# Nanobody edits against a Piromyces CAP-Gly domain-containing protein

The nanobody (VHH) described here covered a surface of strands and loops on a CAP-Gly domain-containing protein from Piromyces. This surface presented isoleucine and aromatic side chains among glutamates and polar amides. All structures and binding outcomes were predicted by computation, and none was measured experimentally.

Target sequence: MASRKRLSSMSSTSSNNEEIPINSIVKVKSTGLEGILLYAGKTDFKDGIWYGIRLFNEGQGKNNGSVNGVYYFDCPPNSGVFVLRKNIELIEAYNPAPVVNQFTPPQSPYGIT

Starting nanobody sequence: DVQLQESGGGLVQAGGSLRLSCAASGSISSFYVIGWWRQAPGKEREFVARILRGGRTQLADSVKGRFTISIDSAENTLALQMNRLKPEDTAVYYCFAYDSRQYWGQGTQVTVSS

In silico complex, binder last:
Amino acid sequence: MASRKRLSSMSSTSSNNEEIPINSIVKVKSTGLEGILLYAGKTDFKDGIWYGIRLFNEGQGKNNGSVNGVYYFDCPPNSGVFVLRKNIELIEAYNPAPVVNQFTPPQSPYGIT
Amino acid sequence: DVQLQESGGGLVQAGGSLRLSCAASGSISSFYVIGWWRQAPGKEREFVARILRGGRTQLADSVKGRFTISIDSAENTLALQMNRLKPEDTAVYYCFAYDSRQYWGQGTQVTVSS
């Protein structure tokens, strides 16, 4: 019997103590590379909860969003990575709520370096 | 579909200043993140500066104290004021915006001569 090629891909965030919404901007701590979080959940290639990131700099990743024929997220060749939660720094959480009060704070004269 | 257009690049001597501008076809204040990345010859693009939701700013360590990022709401533009420029700042500077999709401008060349 053929096993399922794909685990249920949660389009919503996978639960942990600090959920990172899909479409958030994140940084991979070990490499300093930044990208977009496009997957969070179980995978066929390894146990645990894995986070799929499309890197801003194409070619610096390890996959195209699929691994061993199993699709997880859309990504150019060699531009995706999967990492564990502990290797993620959140830069900006995705929140579709309207932005109602976005002012640049007054610039201080700070010229001492 | 959002379009970003950079301007203000050019040739400047070390120690000089330039001001880059990025015009957006949509409201610039509606993005989650808007900012600047740069790419020097033979190198990968690197983060320079950004404005997050709520108005917080972040700058790369290499430009802190020299560069300032701001939004001009009246002109609907993002600006990068670059002071005390160094030859190492020579790069193509890209405007970047994010609202669930990423948008990149075509870039503007900044060349800092010694």
């Amino acid at each position: 019997m053929a096993s399922r090629k794909r685990l249920s891909s949660m389009s919503s965030t996978s639960s942990n103590n600090e959920e990172i919404p899909i479409n958030s901007i994140v940084k991979v701590k070990s490499t300093g590379l930044e990208g977009i979080l496009l997957y969070a959940g179980k995978t066929d290639f390894k146990d645990g909860i894995w986070y799929g990131i499309r890197l801003f700099n194409e070619g610096q990743g390890k996959n195209n969003g699929s691994v061993n024929g199993v699709y997880y997220f859309d990504c150019p060749p060699n531009s995706g990575v999967f990492v564990l939660r502990k290797n993620i720094e959140l830069i900006e959480a995705y929140n579709p709520a309207p932005v109602v009060n976005q002012f640049t704070p007054p610039q201080s004269p700070y010229g001492i370096t | 579909d959002v379009q970003l257009q950079e301007s203000g690049g050019g040739l400047v001597q070390a120690g000089g200043s330039l001001r880059l501008s990025c015009a957006a076809s949509g409201s610039i204040s509606s993005f989650y993140v808007i900012g600047w990345w740069r790419q020097a010859p033979g190198k990968e693009r690197e983060f320079v500066a950004r404005i997050l939701r709520g108005g917080r700013t972040q700058l790369a360590d290499s430009v802190k104290g020299r560069f300032t990022i701001s939004i001009d709401s009246a002109e609907n533009t993002l600006a990068l004021q670059m002071n005390r420029l160094k030859p190492e700042d020579t790069a193509v500077y890209y405007c970047f915006a994010y609202d669930s999709r990423q948008y990149w401008g075509q870039g503007t060349q900044v060349t800092v001569s010694s």

Residues are numbered sequentially along each chain, not by an antibody scheme. Every edit was made in the binder, and each mutant was compared with the baseline, the best design up to that point.

## 1. Y98Q

Y98Q, in CDR3, was predicted to bind far worse than the starting design. Binder Tyr98 had lain against target Ile25 and Ile36 and hydrogen-bonded to the backbone of target Asn23. Glutamine offers no ring to cover these isoleucines, although the mutant's placement was too uncertain to assign contacts.

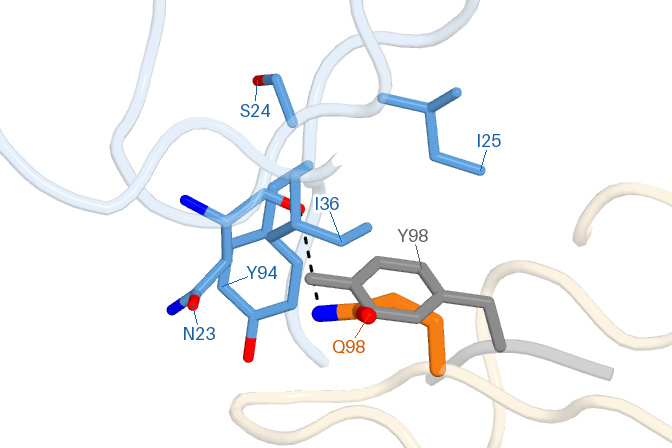
Y98Q near target Asn23, Ile25 and Ile36, with the old side chain gray, the new one orange and target residues blue. Each close-up shows one of several predicted models, with close polar atoms joined by dashes; the discussion ignores those that don't recur across predictions.

## 2. Y98G

Y98G was predicted to be strongly deleterious, and no reliable binding arrangement emerged. Glycine removed the side chain that had met target Asn23, Ile25 and Ile36, and may also have loosened CDR3.

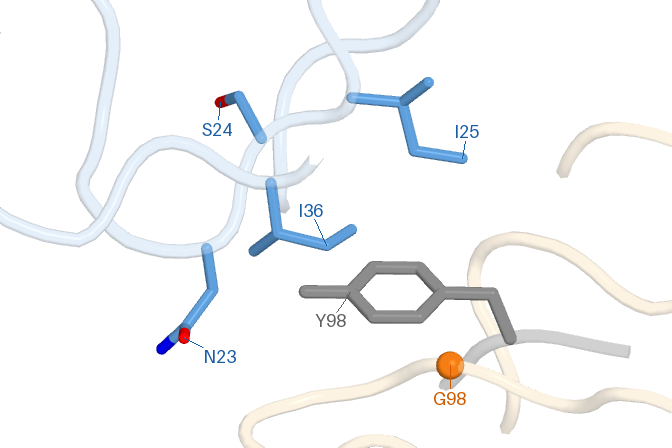
Y98G with target Asn23, Ser24, Ile25 and Ile36.

## 3. Y98N

Y98N scored far below the baseline. The complex was again uncertain, but a short, polar amide was probably a poor substitute for tyrosine against the target's isoleucines.

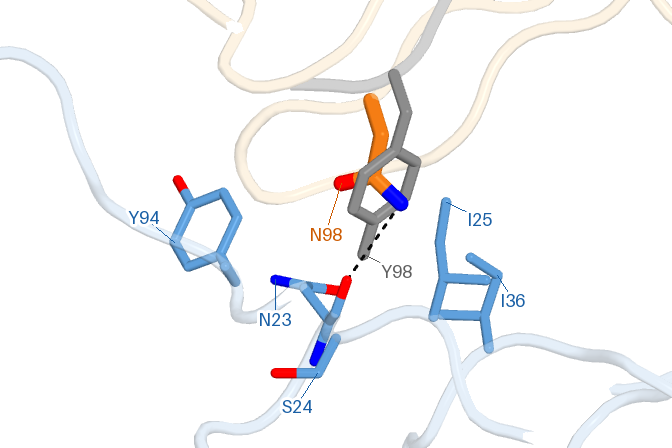
Y98N with target Asn23, Ile25, Ile36 and Tyr94.

## 4. Y98R

Y98R was predicted to destabilize the complex severely, and the binder could not be placed reliably. Arginine has ample reach, but would bring a charge to the largely nonpolar site that tyrosine had occupied.

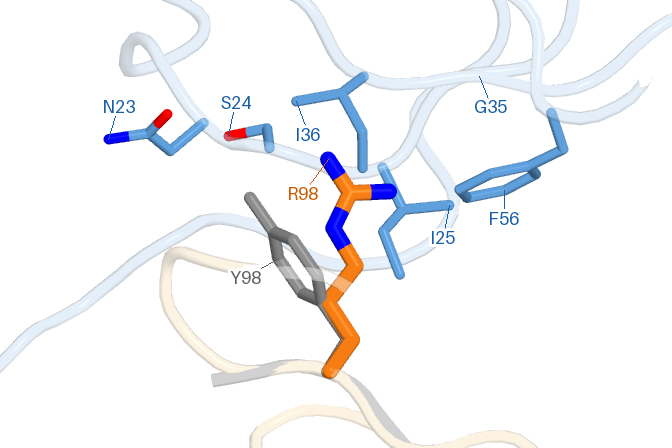
Y98R laid onto the earlier design's pose, near target Asn23, Ile25, Ile36 and Phe56.

## 5. R53W

In CDR2, R53W was predicted to bind worse. Binder Arg53 had hydrogen-bonded to the backbone of target Asn95 and Ala97. In a shifted pose, tryptophan lost those bonds and met target Pro98 and Val100, while its own backbone stayed bonded to target Glu92. The added nonpolar contact apparently did not make up for the polar interactions.

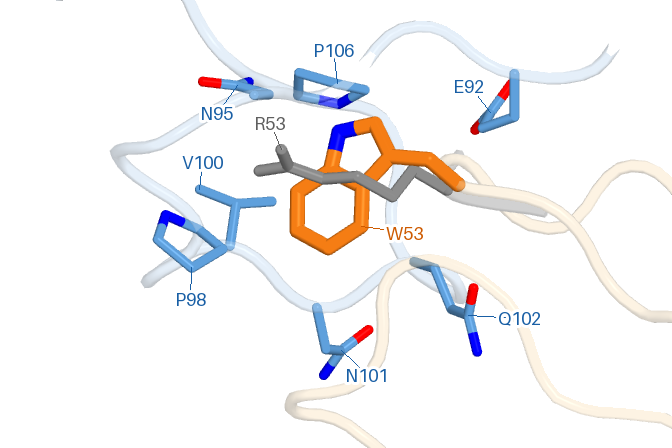
R53W with target Glu92, Asn95, Pro98 and Val100.

## 6. Q102K

The CDR3 edit Q102K was predicted to be neutral. Binder Gln102 had rested against target Phe56, whereas lysine formed a salt bridge with target Glu92 and both touched and hydrogen-bonded to target Ile91, the bond going to its backbone. Because the binder adopted a different pose, these contacts were not simple additions to the old interface. The edit was not kept.

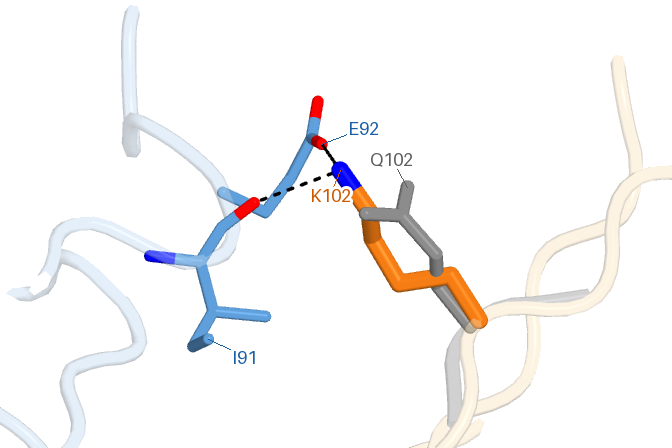
Q102K with target Ile91 and Glu92, the old binder laid onto the new pose.

## 7. Y98V

Y98V scored far below the starting design, which was still the baseline. Valine retained contact with target Ile25 and Ile36, and binder Gln102 also reached Ile36, but the hydrogen bond to target Asn23 was gone. Hydrophobicity alone thus seemed insufficient without tyrosine's broad ring or hydrogen-bonding ability.

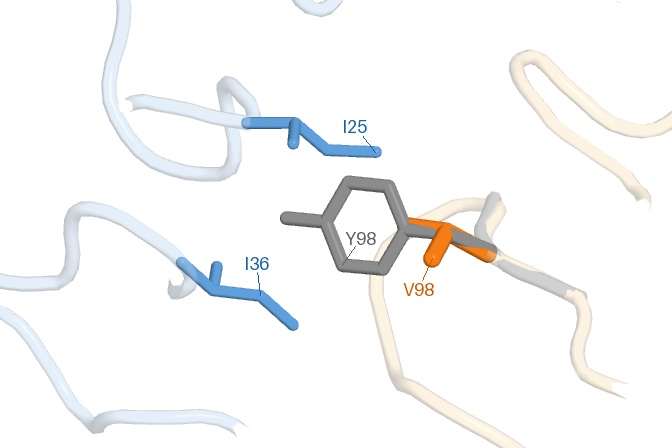
Y98V with target Ile25 and Ile36, the old binder laid onto the new pose.

## 8. R50F

R50F, in CDR2, was predicted to be strongly deleterious. The salt bridge from binder Arg50 to target Glu34 gave way to a phenylalanine contact with target Phe56, and the pose shifted. Binder Trp37, Arg45 and Gln58 gained polar interactions, including one from Gln58 to Glu34, while binder Tyr32 and Val33 lost target Asn95 and Glu92, respectively. These gains evidently did not compensate, plausibly because Glu34 had lost its charged partner.

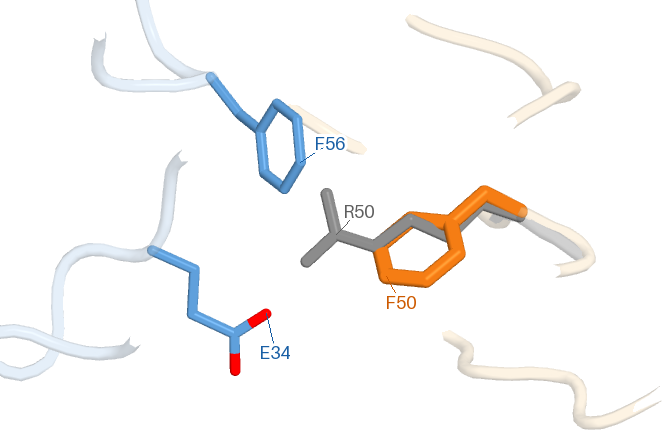
R50F with target Glu34 and Phe56, the old binder laid onto the new pose.

## 9. L52F

L52F, also in CDR2, was predicted to bind better and became the baseline. Binder Leu52 had touched only target Glu92, whereas phenylalanine also reached target Ile25 and Ile91, suggesting that the larger ring covered more nonpolar surface.

The pose shifted as well. Binder Glu44 gained a hydrogen bond to target Gln60, and binder Arg56 and Gln102 bonded to the backbone of target Ile91 and Phe56, respectively. Binder Tyr32 lost target Asn95 and binder Val33 lost target Glu92, so the predicted benefit may have reflected the whole rearrangement.

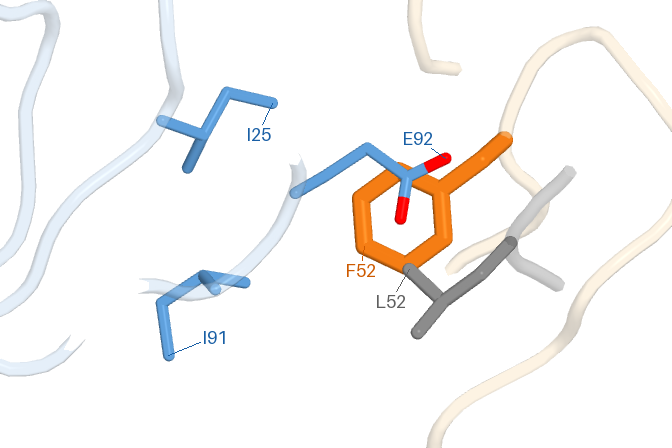
L52F with target Ile25, Ile91 and Glu92.

## 10. S100P

S100P, in CDR3, scored about level with the L52F baseline and was not kept. Binder Ser100 had only grazed target Arg54, while proline lay against target Asn23 and Tyr94. Binder Tyr32, Arg45 and Tyr98 regained interactions, but binder Glu44 and Gln102 lost hydrogen bonds and binder Trp104 left target Phe56. Gains and losses may have cancelled.

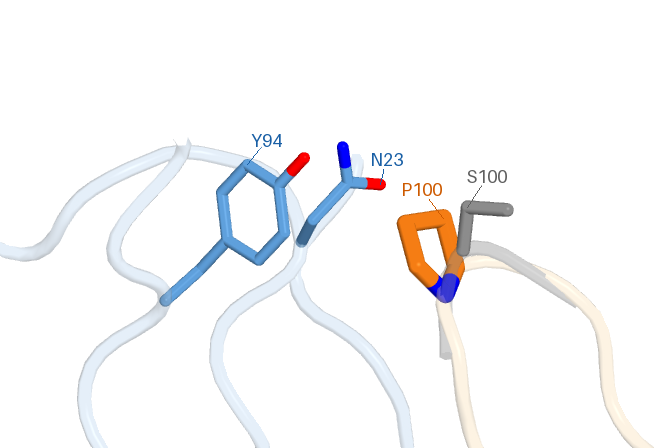
S100P with target Asn23 and Tyr94, the old binder laid onto the new pose.

## 11. Q102W

Q102W was predicted to destabilize the complex greatly. Binder Gln102 had contacted target Phe56 and hydrogen-bonded to its backbone. The bulky indole may not have fitted there, but the modelled complex was too uncertain to show this.

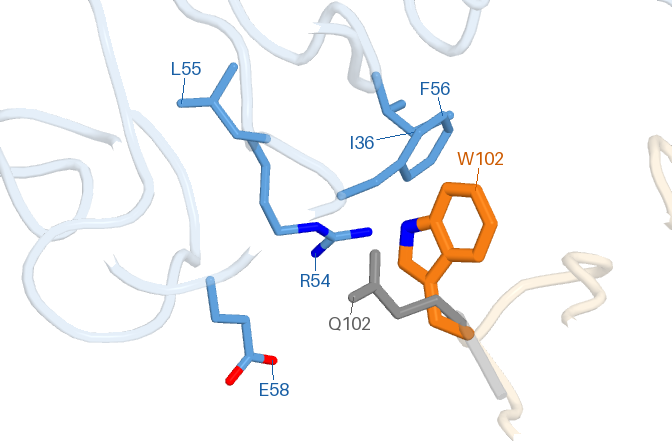
Q102W laid onto the earlier design's pose, near target Ile36, Arg54 and Phe56.

## 12. Y32F

The CDR1 edit Y32F was predicted to be beneficial and joined L52F in the baseline. Binder Tyr32 had contacted target Ile25, Glu92 and Tyr94 and hydrogen-bonded to the backbone of target Glu92, Ala93 and Tyr94. Phenylalanine gave up those bonds but lay against all these residues, suggesting that the ring mattered more than the hydroxyl, which is costly to remove from water.

Elsewhere, binder Arg53 met target Asn95, and binder Tyr98 and Asp99 gained hydrogen bonds to target Asn23 and Tyr94, respectively. Binder Gln102 lost its bond to target Phe56, and binder Trp104 lost contact with that residue.

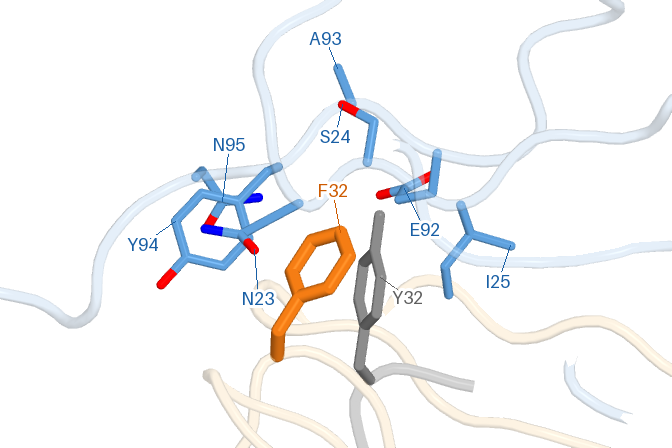
Y32F with target Ile25, Glu92, Ala93, Tyr94 and Asn95.

## 13. R50L

R50L was predicted to bind far worse than the baseline carrying Y32F and L52F. Leucine lost the salt bridge to target Glu34 and made no persistent contact in its place. Together with R50F, this suggested that the site called for a positive charge rather than nonpolar bulk.

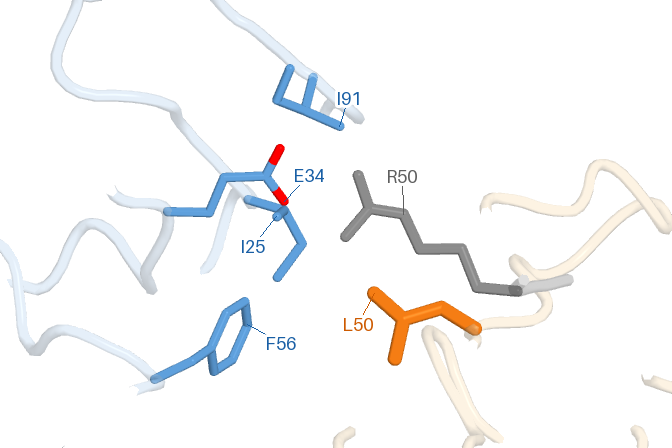
R50L with target Ile25, Glu34, Phe56 and Ile91.

## 14. S30K

S30K, in CDR1, was predicted to be neutral and was not retained. Binder Ser30 had only brushed target Ala97, and lysine found no lasting partner, as might be expected at the solvent-exposed edge of an interface.

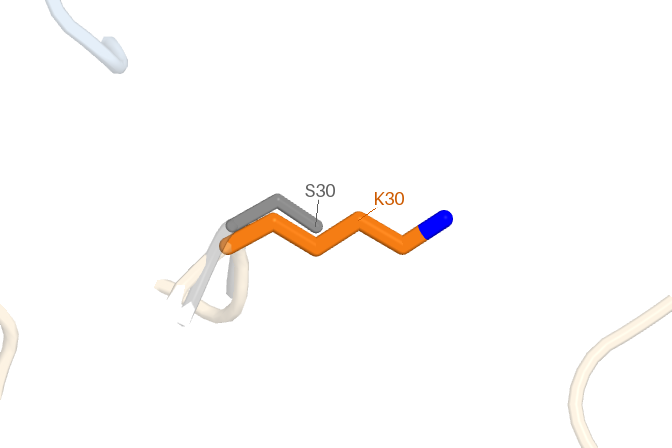
S30K, with no target residue close enough to be drawn.

## 15. Y98N

Made again, now alongside Y32F and L52F, Y98N scored below the baseline. Asparagine still touched target Ile36 but lost tyrosine's contact and hydrogen bond with target Asn23, and binder Gln102 left target Phe56. The predicted penalty was milder than before, perhaps because the retained edits helped hold the binder in place.

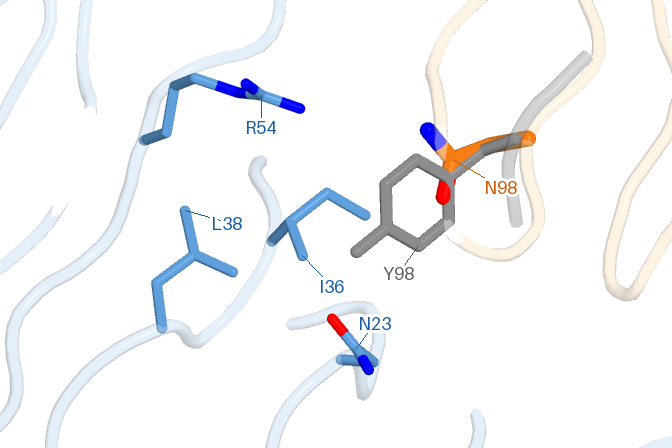
Y98N with target Asn23, Ile36, Leu38 and Arg54.

## 16. S100L

S100L was predicted to stabilize the complex and was carried forward. Binder Ser100 had no persistent contact in this baseline, whereas leucine rested against target Asn23 and Tyr94. The hydrogen bond from binder Tyr98 moved to the backbone of Asn23, and binder Phe52 lost target Ile25.

Proline had reached the same residues without predicted benefit, so these contacts alone did not explain the result. Leucine may have covered the Tyr94 ring better or constrained the loop less, although the baselines also differed.

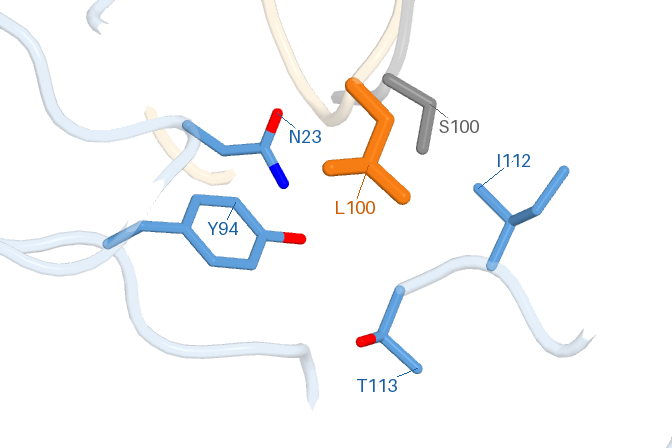
S100L with target Asn23, Tyr94, Ile112 and Thr113.

## 17. F96I

F96I, in CDR3, scored far below the new baseline. Binder Phe96 had lain against target Phe56, while isoleucine made no steady contact. Binder Gln102 also lost Phe56, binder Phe32 lost target Asn95, and binder Tyr98 lost its bond to target Asn23. New interactions of binder Phe52 with target Ile25 and binder Arg53 with target Pro96 apparently could not replace the aromatic pairing.

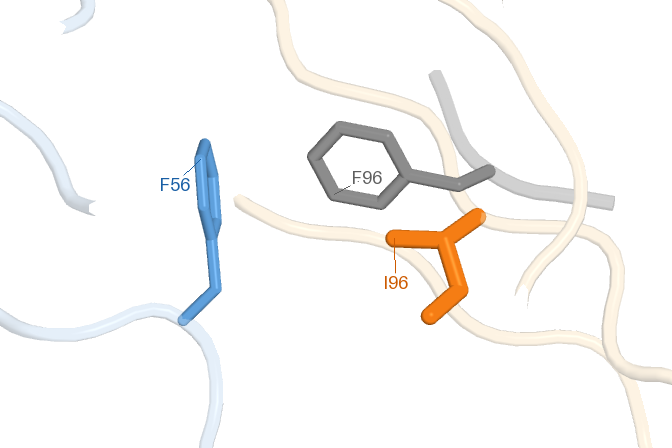
F96I with target Phe56.

## 18. F96A

F96A was likewise predicted to be strongly deleterious. Alanine did not maintain contact with target Phe56, and binder Tyr98 gained a hydrogen bond to target Asn23 without rescuing the prediction. Both replacements suggested that a large ring was needed to reach Phe56.

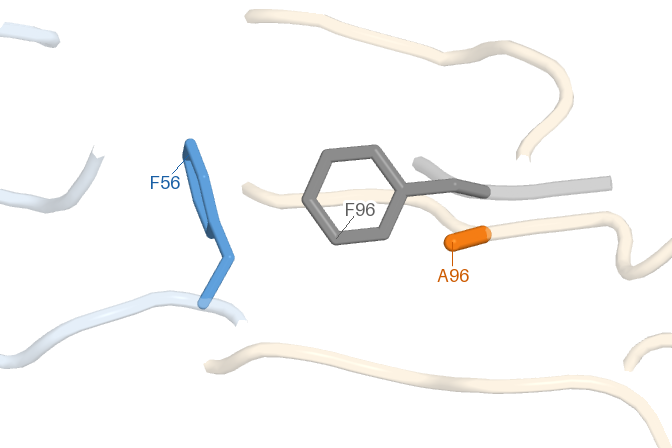
F96A with target Phe56.

## Final design and target preferences

The best design carried Y32F, L52F and S100L. It was predicted to bind far better than the starting nanobody, and its interface was modelled with confidence.

Final sequence: DVQLQESGGGLVQAGGSLRLSCAASGSISSFFVIGWWRQAPGKEREFVARIFRGGRTQLADSVKGRFTISIDSAENTLALQMNRLKPEDTAVYYCFAYDLRQYWGQGTQVTVSS

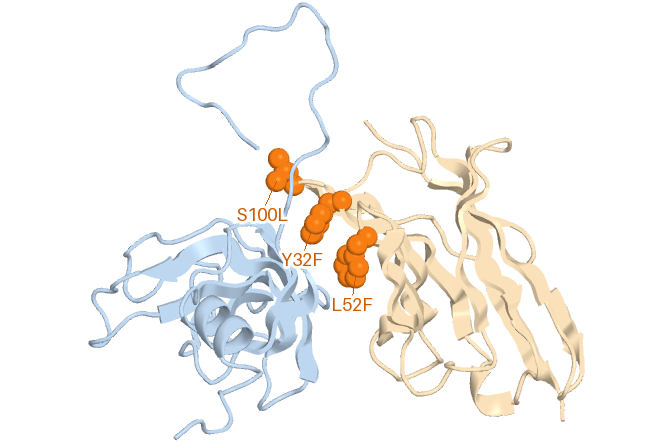
The final complex, with the target pale blue, the binder pale orange and side chains that differ from the start shown as orange spheres.

The predictions favored aromatic side chains over the target's nonpolar patches. Binder Tyr98 covered target Ile25 and Ile36 while bonding to Asn23, and binder Phe96 met target Phe56. Phenylalanine was preferred at binder position 32, against target Ile25 and the stretch from Glu92 to Asn95, and at position 52, against target Ile91 and Glu92. Leucine at binder position 100 added cover for target Asn23 and Tyr94.

Among polar contacts, the predictions favored binder Arg50 opposite target Glu34 and binder Arg53 along the target loop from Asn95 to Ala97. Binder Arg45 bonded to target Phe56 and Asn57, and binder Arg56 paired with target Glu92, but neither was varied.

The predictions argued against replacing binder Tyr98 or Phe96 with nonaromatic residues, exchanging binder Arg50 for a hydrophobic one, or placing tryptophan at binder position 53 or 102. Lysine at binder position 30 or 102 and proline at position 100 brought no predicted gain.